# Substitutions in an antibody Fv against a Halanaerobium phosphocarrier protein

The target was a phosphocarrier protein from an unclassified Halanaerobium.

Target sequence: MIEKKIKIKNNNFLRAHYVAEFVNKSISYKSNITIAFDKKEVNAKNIIEVMNLRLDIDNKIEIKASGEDEKTAVIELKAFVNDETKTTNN

Starting Fv, numbered sequentially along each chain: VH: EVQLVESGGGLVQPGGSLRLSCAASGFTISSYWMHWVRQAPGKGLEWVAGIAARTSATYYADSVKGRFTISADTSKNTAYLQMNSLRAEDTAVYYCARGDIYRRMLFDYWGQGTLVTVSS VL: DIQMTQSPSSLSASVGDRVTITCRASQDIFGLLAWYQQKPGKAPKLLISWDNSLESGVPSRFSGSGSGTDFTLTISSLQPEDFATYYCQQVFQLPPTFGQGTKVEIK

Backbone model:
Amino acid sequence: MIEKKIKIKNNNFLRAHYVAEFVNKSISYKSNITIAFDKKEVNAKNIIEVMNLRLDIDNKIEIKASGEDEKTAVIELKAFVNDETKTTNN
Amino acid sequence: EVQLVESGGGLVQPGGSLRLSCAASGFTISSYWMHWVRQAPGKGLEWVAGIAARTSATYYADSVKGRFTISADTSKNTAYLQMNSLRAEDTAVYYCARGDIYRRMLFDYWGQGTLVTVSS
Amino acid sequence: DIQMTQSPSSLSASVGDRVTITCRASQDIFGLLAWYQQKPGKAPKLLISWDNSLESGVPSRFSGSGSGTDFTLTISSLQPEDFATYYCQQVFQLPPTFGQGTKVEIK
Repeated sequence: MIEKKIKIKNNNFLRAHYVAEFVNKSISYKSNITIAFDKKEVNAKNIIEVMNLRLDIDNKIEIKASGEDEKTAVIELKAFVNDETKTTNN
Repeated sequence: EVQLVESGGGLVQPGGSLRLSCAASGFTISSYWMHWVRQAPGKGLEWVAGIAARTSATYYADSVKGRFTISADTSKNTAYLQMNSLRAEDTAVYYCARGDIYRRMLFDYWGQGTLVTVSS
Repeated sequence: DIQMTQSPSSLSASVGDRVTITCRASQDIFGLLAWYQQKPGKAPKLLISWDNSLESGVPSRFSGSGSGTDFTLTISSLQPEDFATYYCQQVFQLPPTFGQGTKVEIK
């Protein structure tokens, strides 16, 4: 199991389209992936669970992955969350 | 230009097997999700299966789970659908579709389809 | 699974008419809905992505709207080439599910 701590730098997780892109990326990995925030741990492959975290700027989360692609999953999901170049307004 | 070409459809008896192929050109499937969507004669669209071609992560409709297997060979730029234990209700045109790079359940390119008929 | 229900199942209209097709989701899908056009004997074609953007080459007479569970595809001035069946699709969660289709016939 691999985990990474991330500070949210924007309010994108309040937008359904952004959460959908994040979850669609999460389902591309074979690993089990969870997000821990505020004493909750949710399935990163479940859009309703992720949306209900209502992650906003300065919130601190952990992304945890367990499986054969766990390292790649955590690295790429962390990069997605911090990505400045954005196509996510779609 | 993006193209998807399905092949392998045909007439098969109940309980039989078929393997469908989807040859992709104009893009590299390794960056995309590839999907199969079917349409029974005179009916609507039903998603069947999807694969993240890079990782081989797979997802199936409940109606085909355990009987169908989606796979991808990135070296041949081709996706496949192995269909086992075929039933009359599997009779349909089977479309190969590409999932958008970020919105993987949004089908931005489709093949022409291949007909599968399951009949005695 | 999220059920998508389209209305009407079919309609006939004249060239130049305004046509409205509705789609209802069985639960909130947060605007994450797409529209496809399928002409007889052809594969479906993506018309409108989930941000209500028209796909490349789609005429501006097509528009999508709606929120929550209720969504609408509008053709502002029906043309002969718009004879087709139209499908909505929720893209909110797996499995992706389609409406049953709306057949548009030109008089």

All structures and binding outcomes here were computed, and none was measured.

## Trial 1: VH Y102L, VH R103L and VL F92L

The calculation favored these substitutions, and the variant became the incumbent. In CDR-H3, Tyr102 and Arg103 had only grazed target Glu21 and Asn24, whereas Leu102 packed against target Glu21 and Leu103 against Ala20. In CDR-L3, Phe92 had contacted target Ile47, Ile48 and Met51, of which Leu92 kept only Ile47. VH Arg104 gained a backbone hydrogen bond to target Asn24, and VL Trp50 lost contact with target Ala20. The leucines may have fitted the helical surface better, although their contributions were not separated here.

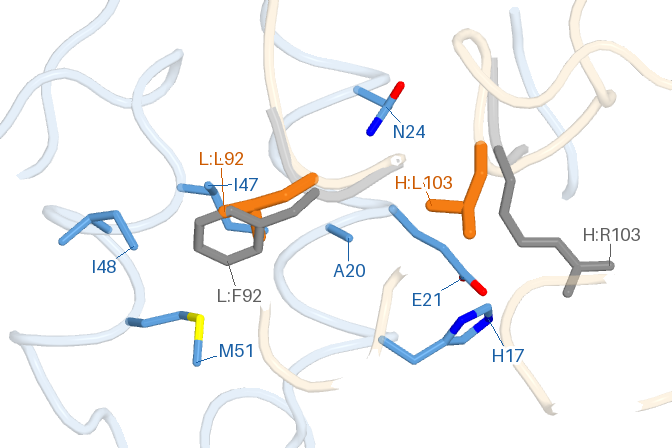
VH R103L and VL F92L near target Ala20, Glu21, Asn24, Ile47, Ile48 and Met51, with old side chains in gray, new ones in orange and target residues in blue. Dashes in these pictures mark polar contacts in a single prediction; only those that persist from model to model count as bonds in the text.

## Trial 2: VL L92F

Predicted binding was much weaker, and the incumbent stayed. Leu92 had rested on target Ile47, but with phenylalanine restored, the Fv could not be placed reliably. Both residues are hydrophobic, so shape probably mattered: branched leucine may suit this patch better than a rigid ring.

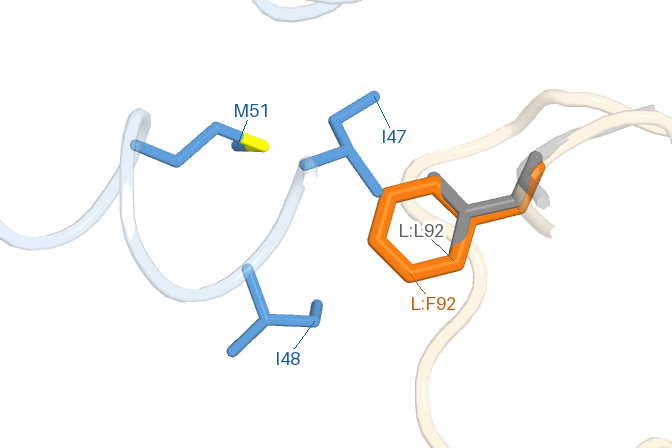
VL L92F, superimposed on the incumbent's pose, beside target Ile47, Ile48 and Met51.

## Trial 3: VH R104M

Predicted affinity was higher, and this substitution was carried forward. Met104 in CDR-H3 kept arginine's packing against target Asn24 but not the backbone hydrogen bond. VH Trp33 also lost its hydrogen bond to target Ser28. Arg104 had lain near target Lys25 in the starting model, so a neutral side chain may have relieved charge repulsion.

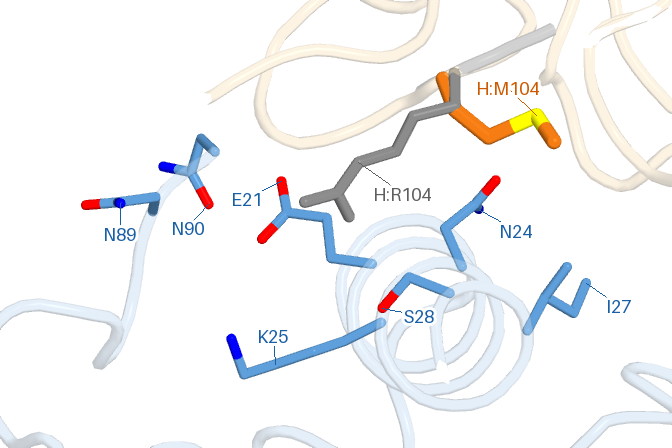
VH R104M among target Glu21, Asn24, Lys25, Ile27 and Ser28.

## Trial 4: VH L102H, VH M104P and VL L92F

The calculation strongly disfavored this combination, which was discarded. The original residues had packed against target Glu21, Asn24 and Ile47, respectively, and the variant had no dependable pose. Proline could have constrained CDR-H3, but L92F alone had already caused a large loss, so the VH substitutions could not be judged.

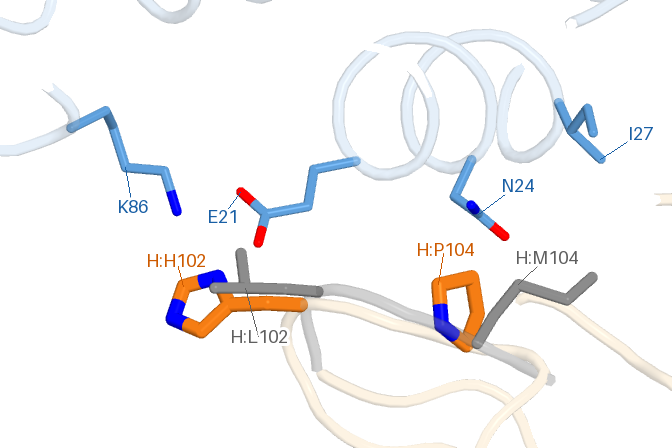
VH L102H and M104P, overlaid on the incumbent's pose, near target Glu21, Asn24, Ile27 and Lys86.

## Trial 5: VL F30S and VL L92F

This pair gave much lower predicted affinity and was not kept. Phe30 in CDR-L1 had covered target Ala16 and Met51, and Leu92 had met Ile47, while the variant's placement was uncertain. Serine offers little nonpolar surface for that patch, but L92F again obscured the other substitution's effect.

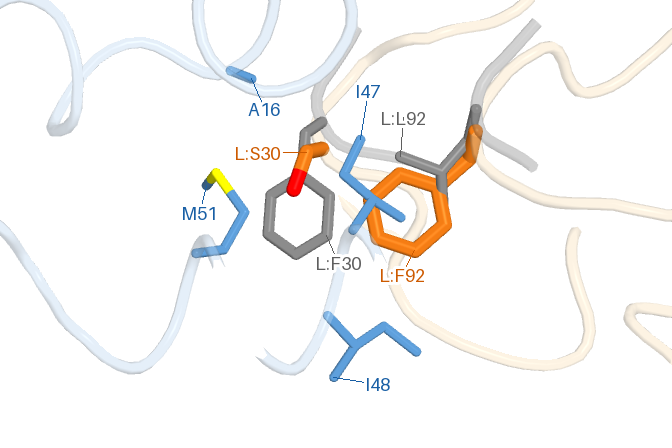
VL F30S and L92F with target Ala16, Ile47, Ile48 and Met51.

## Trial 6: VH S56G and VH D100Q

With both substitutions, predicted binding was stronger, and the variant replaced the incumbent. Position 56 in CDR-H2 only brushed target Lys30, whether serine or glycine, and position 100 in CDR-H3 made no sustained contact before or after. The contacts did not explain the gain.

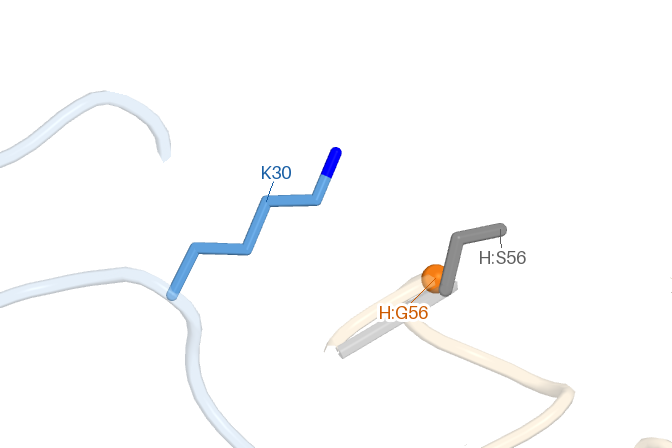
VH S56G beside target Lys30.

## Trial 7: VH G99S and VH D108E

This pair was favored by the calculation and became part of the incumbent. Neither CDR-H3 position touched the target steadily in either form. Elsewhere, VH Ala57 shifted from target Ser28 to Tyr29 and Lys30, and VH Leu102 gained a backbone hydrogen bond to target Asn24. One or both substitutions may therefore have acted indirectly, by adjusting how the loops sat.

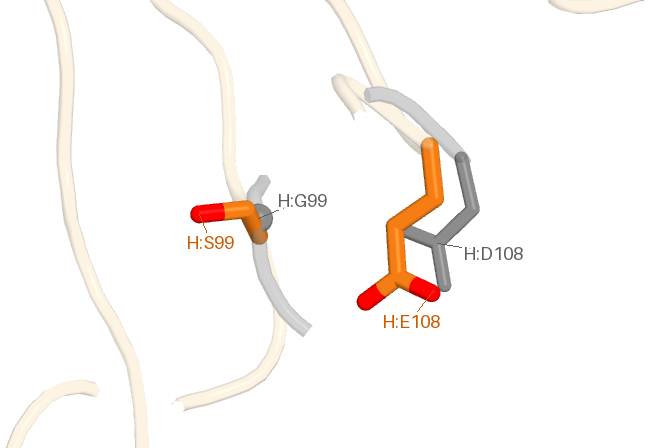
VH G99S and D108E, with no target residue near enough to be drawn.

## Trial 8: VH G56R and VH L102A

Predicted affinity was essentially unchanged, so the incumbent was retained. Arg56, like glycine, scarcely reached target Lys30. Ala102 kept leucine's contact with target Glu21 and the backbone hydrogen bond to Asn24, but lost Lys25 and Phe80. VH Ala57 also lost target Tyr29. New packing by VH Ile101 against target Lys25 and Ser28, and by VH Leu103 against target Glu21, may have compensated.

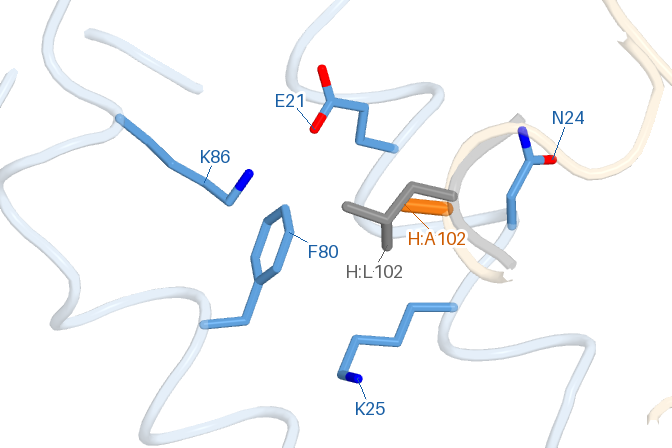
VH L102A near target Glu21, Asn24, Lys25, Phe80 and Lys86.

## Trial 9: VH R54Y and VL W50T

Predicted binding was weaker, and neither substitution was adopted. In CDR-H2, Arg54 had formed a salt bridge with target Glu76, while neutral Tyr54 found no lasting contact. In CDR-L2, Trp50 had packed against target His17, Ala20 and Glu21, with a backbone hydrogen bond to His17, which the smaller Thr50 merely grazed. VL Leu32 gained contact with target Ala20. Losing either the charge pair or the broad ring could have explained the result.

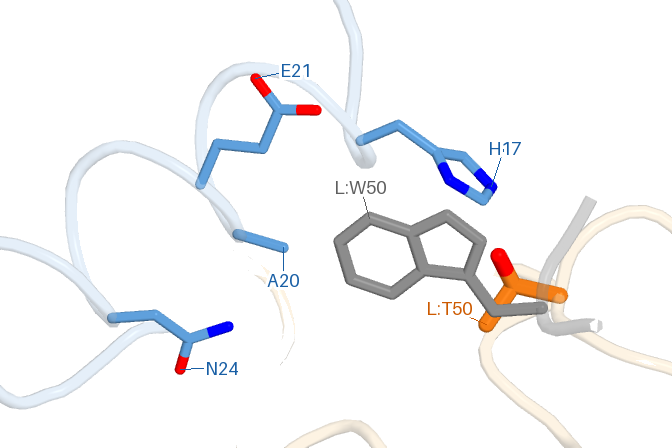
VL W50T facing target His17, Ala20, Glu21 and Asn24.

## Trial 10: VH G56L

The calculation showed no clear preference, and glycine stayed. Leu56 made the same marginal contact with target Lys30, suggesting that this position lay at the rim, where extra bulk had little to pack against.

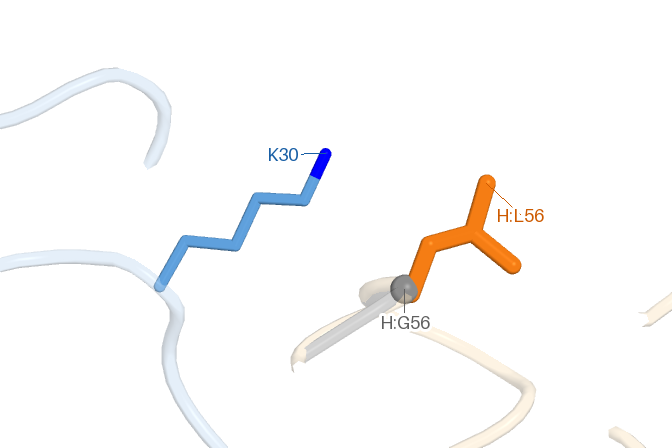
VH G56L next to target Lys30.

## Trial 11: VH L102Y, VL L32F and VL L94F

Predicted affinity fell sharply, leaving the incumbent in place. VH Tyr102 reproduced leucine's contacts with target Glu21, Asn24, Lys25 and Phe80, and Phe94 in CDR-L3 remained on target Ile27. In CDR-L1, Phe32 traded leucine's contact with target His17 for Ala16, Ala20 and Ile47.

VL Trp50 lost its backbone hydrogen bond to target His17 and its packing against Ala20 and Glu21. VH Ala57 and Met104 gained target Ser28 and Ile27, respectively, while VH Arg54 approached the like-charged target Lys25. The added rings may together have displaced the Fv.

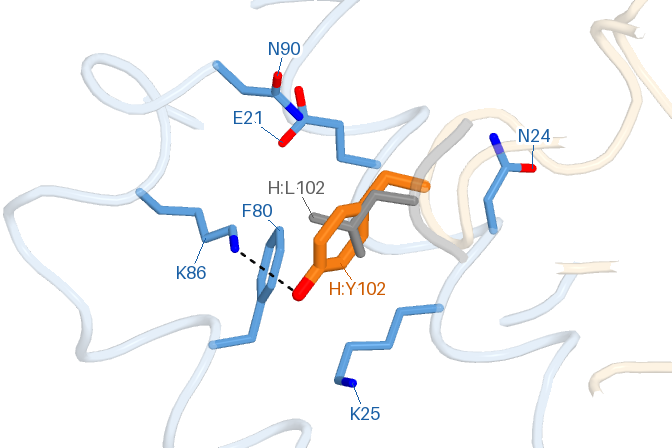
VH L102Y with target Glu21, Asn24, Lys25, Phe80 and Lys86.

## Trial 12: VL L92F

The substitution was strongly disfavored by the calculation and was rejected. Phe92 packed against target Ile48 as well as Ile47, which leucine had contacted. These contacts did not account for the loss, but the result confirmed the computed preference for leucine in another background.

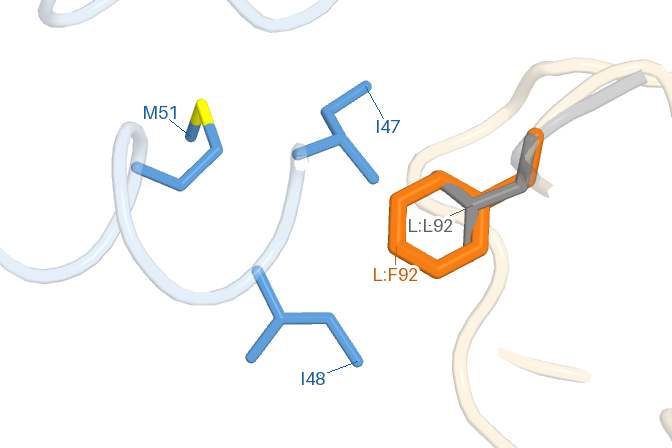
VL L92F against target Ile47, Ile48 and Met51.

## Trial 13: VH W33F

Predicted binding was about the same, and tryptophan was kept. Phe33 in CDR-H1 preserved the packing against target Ile27 and Ser28, and VH Ile101 gained contact with target Ser28. A smaller aromatic ring apparently sufficed.

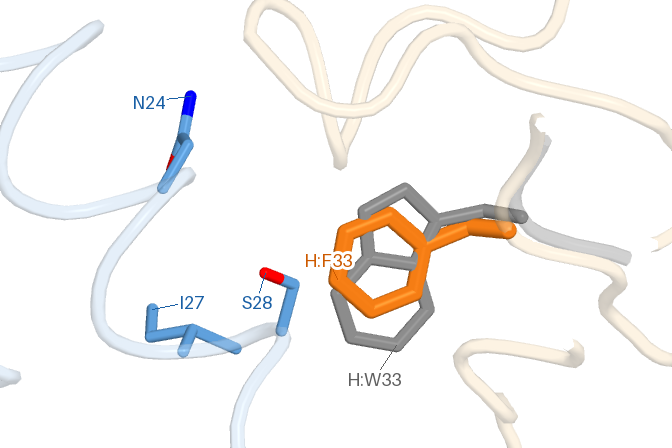
VH W33F near target Asn24, Ile27 and Ser28.

## Trial 14: VH T55K and VL L92E

These substitutions yielded far weaker predicted binding and were dropped. Thr55 in CDR-H2 had hydrogen-bonded to the backbone of target Ser28, and VL Leu92 had packed against target Ile47. No reliable complex emerged for the variant. Lysine may have been too long to preserve that bond, and glutamate would be costly to bury against isoleucine, but neither was tested alone.

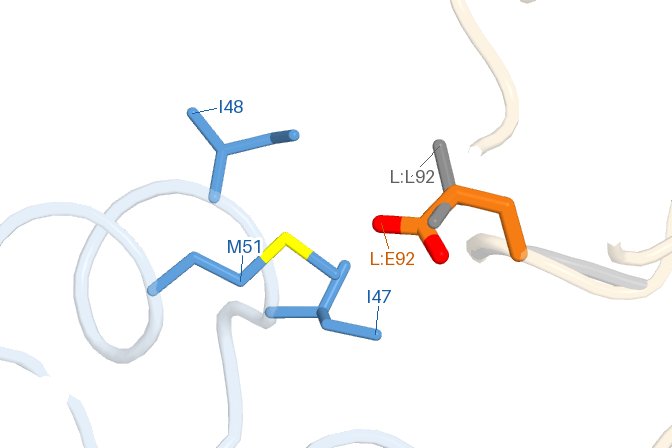
VL L92E, placed on the incumbent's pose, beside target Ile47, Ile48 and Met51.

## Trial 15: VH I101K, VL L32N and VL D51S

Predicted affinity was far lower, and the incumbent stood. VH Ile101 had lightly touched target Asn24, Lys25 and Ser28. VL Leu32 had packed against target His17, which VL Asp51 only skimmed. The variant's pose was unresolved, so repulsion between VH Lys101 and target Lys25, or lost nonpolar packing at VL position 32, remained only possible explanations.

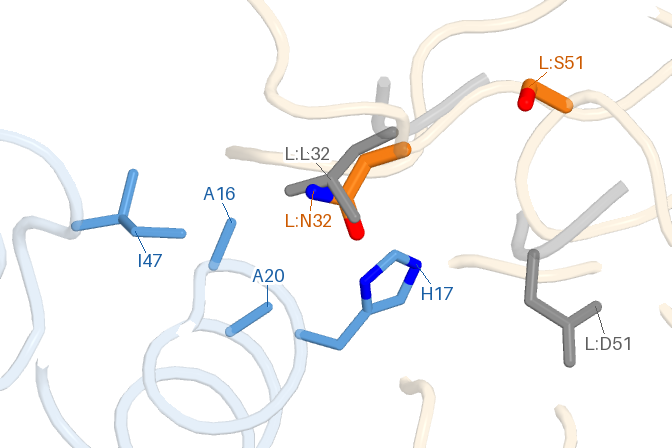
VL L32N and D51S, superimposed on the incumbent's pose, near target Ala16, His17, Ala20 and Ile47.

## The final design and the target's preferences

The best design came from trial 7, with far stronger predicted binding than the starting Fv and a confidently modelled interface. It carried VH S56G, G99S, D100Q, Y102L, R103L, R104M and D108E, together with VL F92L.

Final sequence: VH: EVQLVESGGGLVQPGGSLRLSCAASGFTISSYWMHWVRQAPGKGLEWVAGIAARTGATYYADSVKGRFTISADTSKNTAYLQMNSLRAEDTAVYYCARSQILLMMLFEYWGQGTLVTVSS VL: DIQMTQSPSSLSASVGDRVTITCRASQDIFGLLAWYQQKPGKAPKLLISWDNSLESGVPSRFSGSGSGTDFTLTISSLQPEDFATYYCQQVLQLPPTFGQGTKVEIK

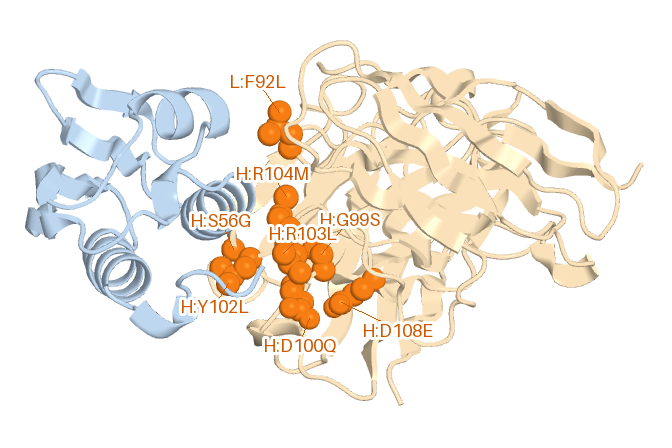
The final complex, with the target in pale blue, the Fv in pale orange and the side chains that differ from the start as orange spheres.

The predictions favored leucine at VL 92 against target Ile47, and neutral methionine over arginine at VH 104 against target Asn24. VH 102 packed against target Glu21 and bonded through the backbone to Asn24, with leucine or, in one combination, alanine. VH 33 accepted either tryptophan or phenylalanine over target Ile27 and Ser28, while VH 56 tolerated varied side chains.

The favored models also retained VL Trp50 and Leu32 at target His17, VL Phe30 at target Ile48 and Met51, and VL Leu94 at target Ile27. Polar contacts came from VH Arg54 to target Glu76, VH Thr55 to the target Ser28 backbone, and VH Tyr59 to target Lys45 and the Ile27 backbone. None of these residues was changed alone, so their individual importance remained uncertain.

The clearest thing to avoid was phenylalanine at VL 92. Less conclusively, the predictions argued against charge beside target Ile47, positive charge near target Lys25, and several added rings at once where leucines already fitted.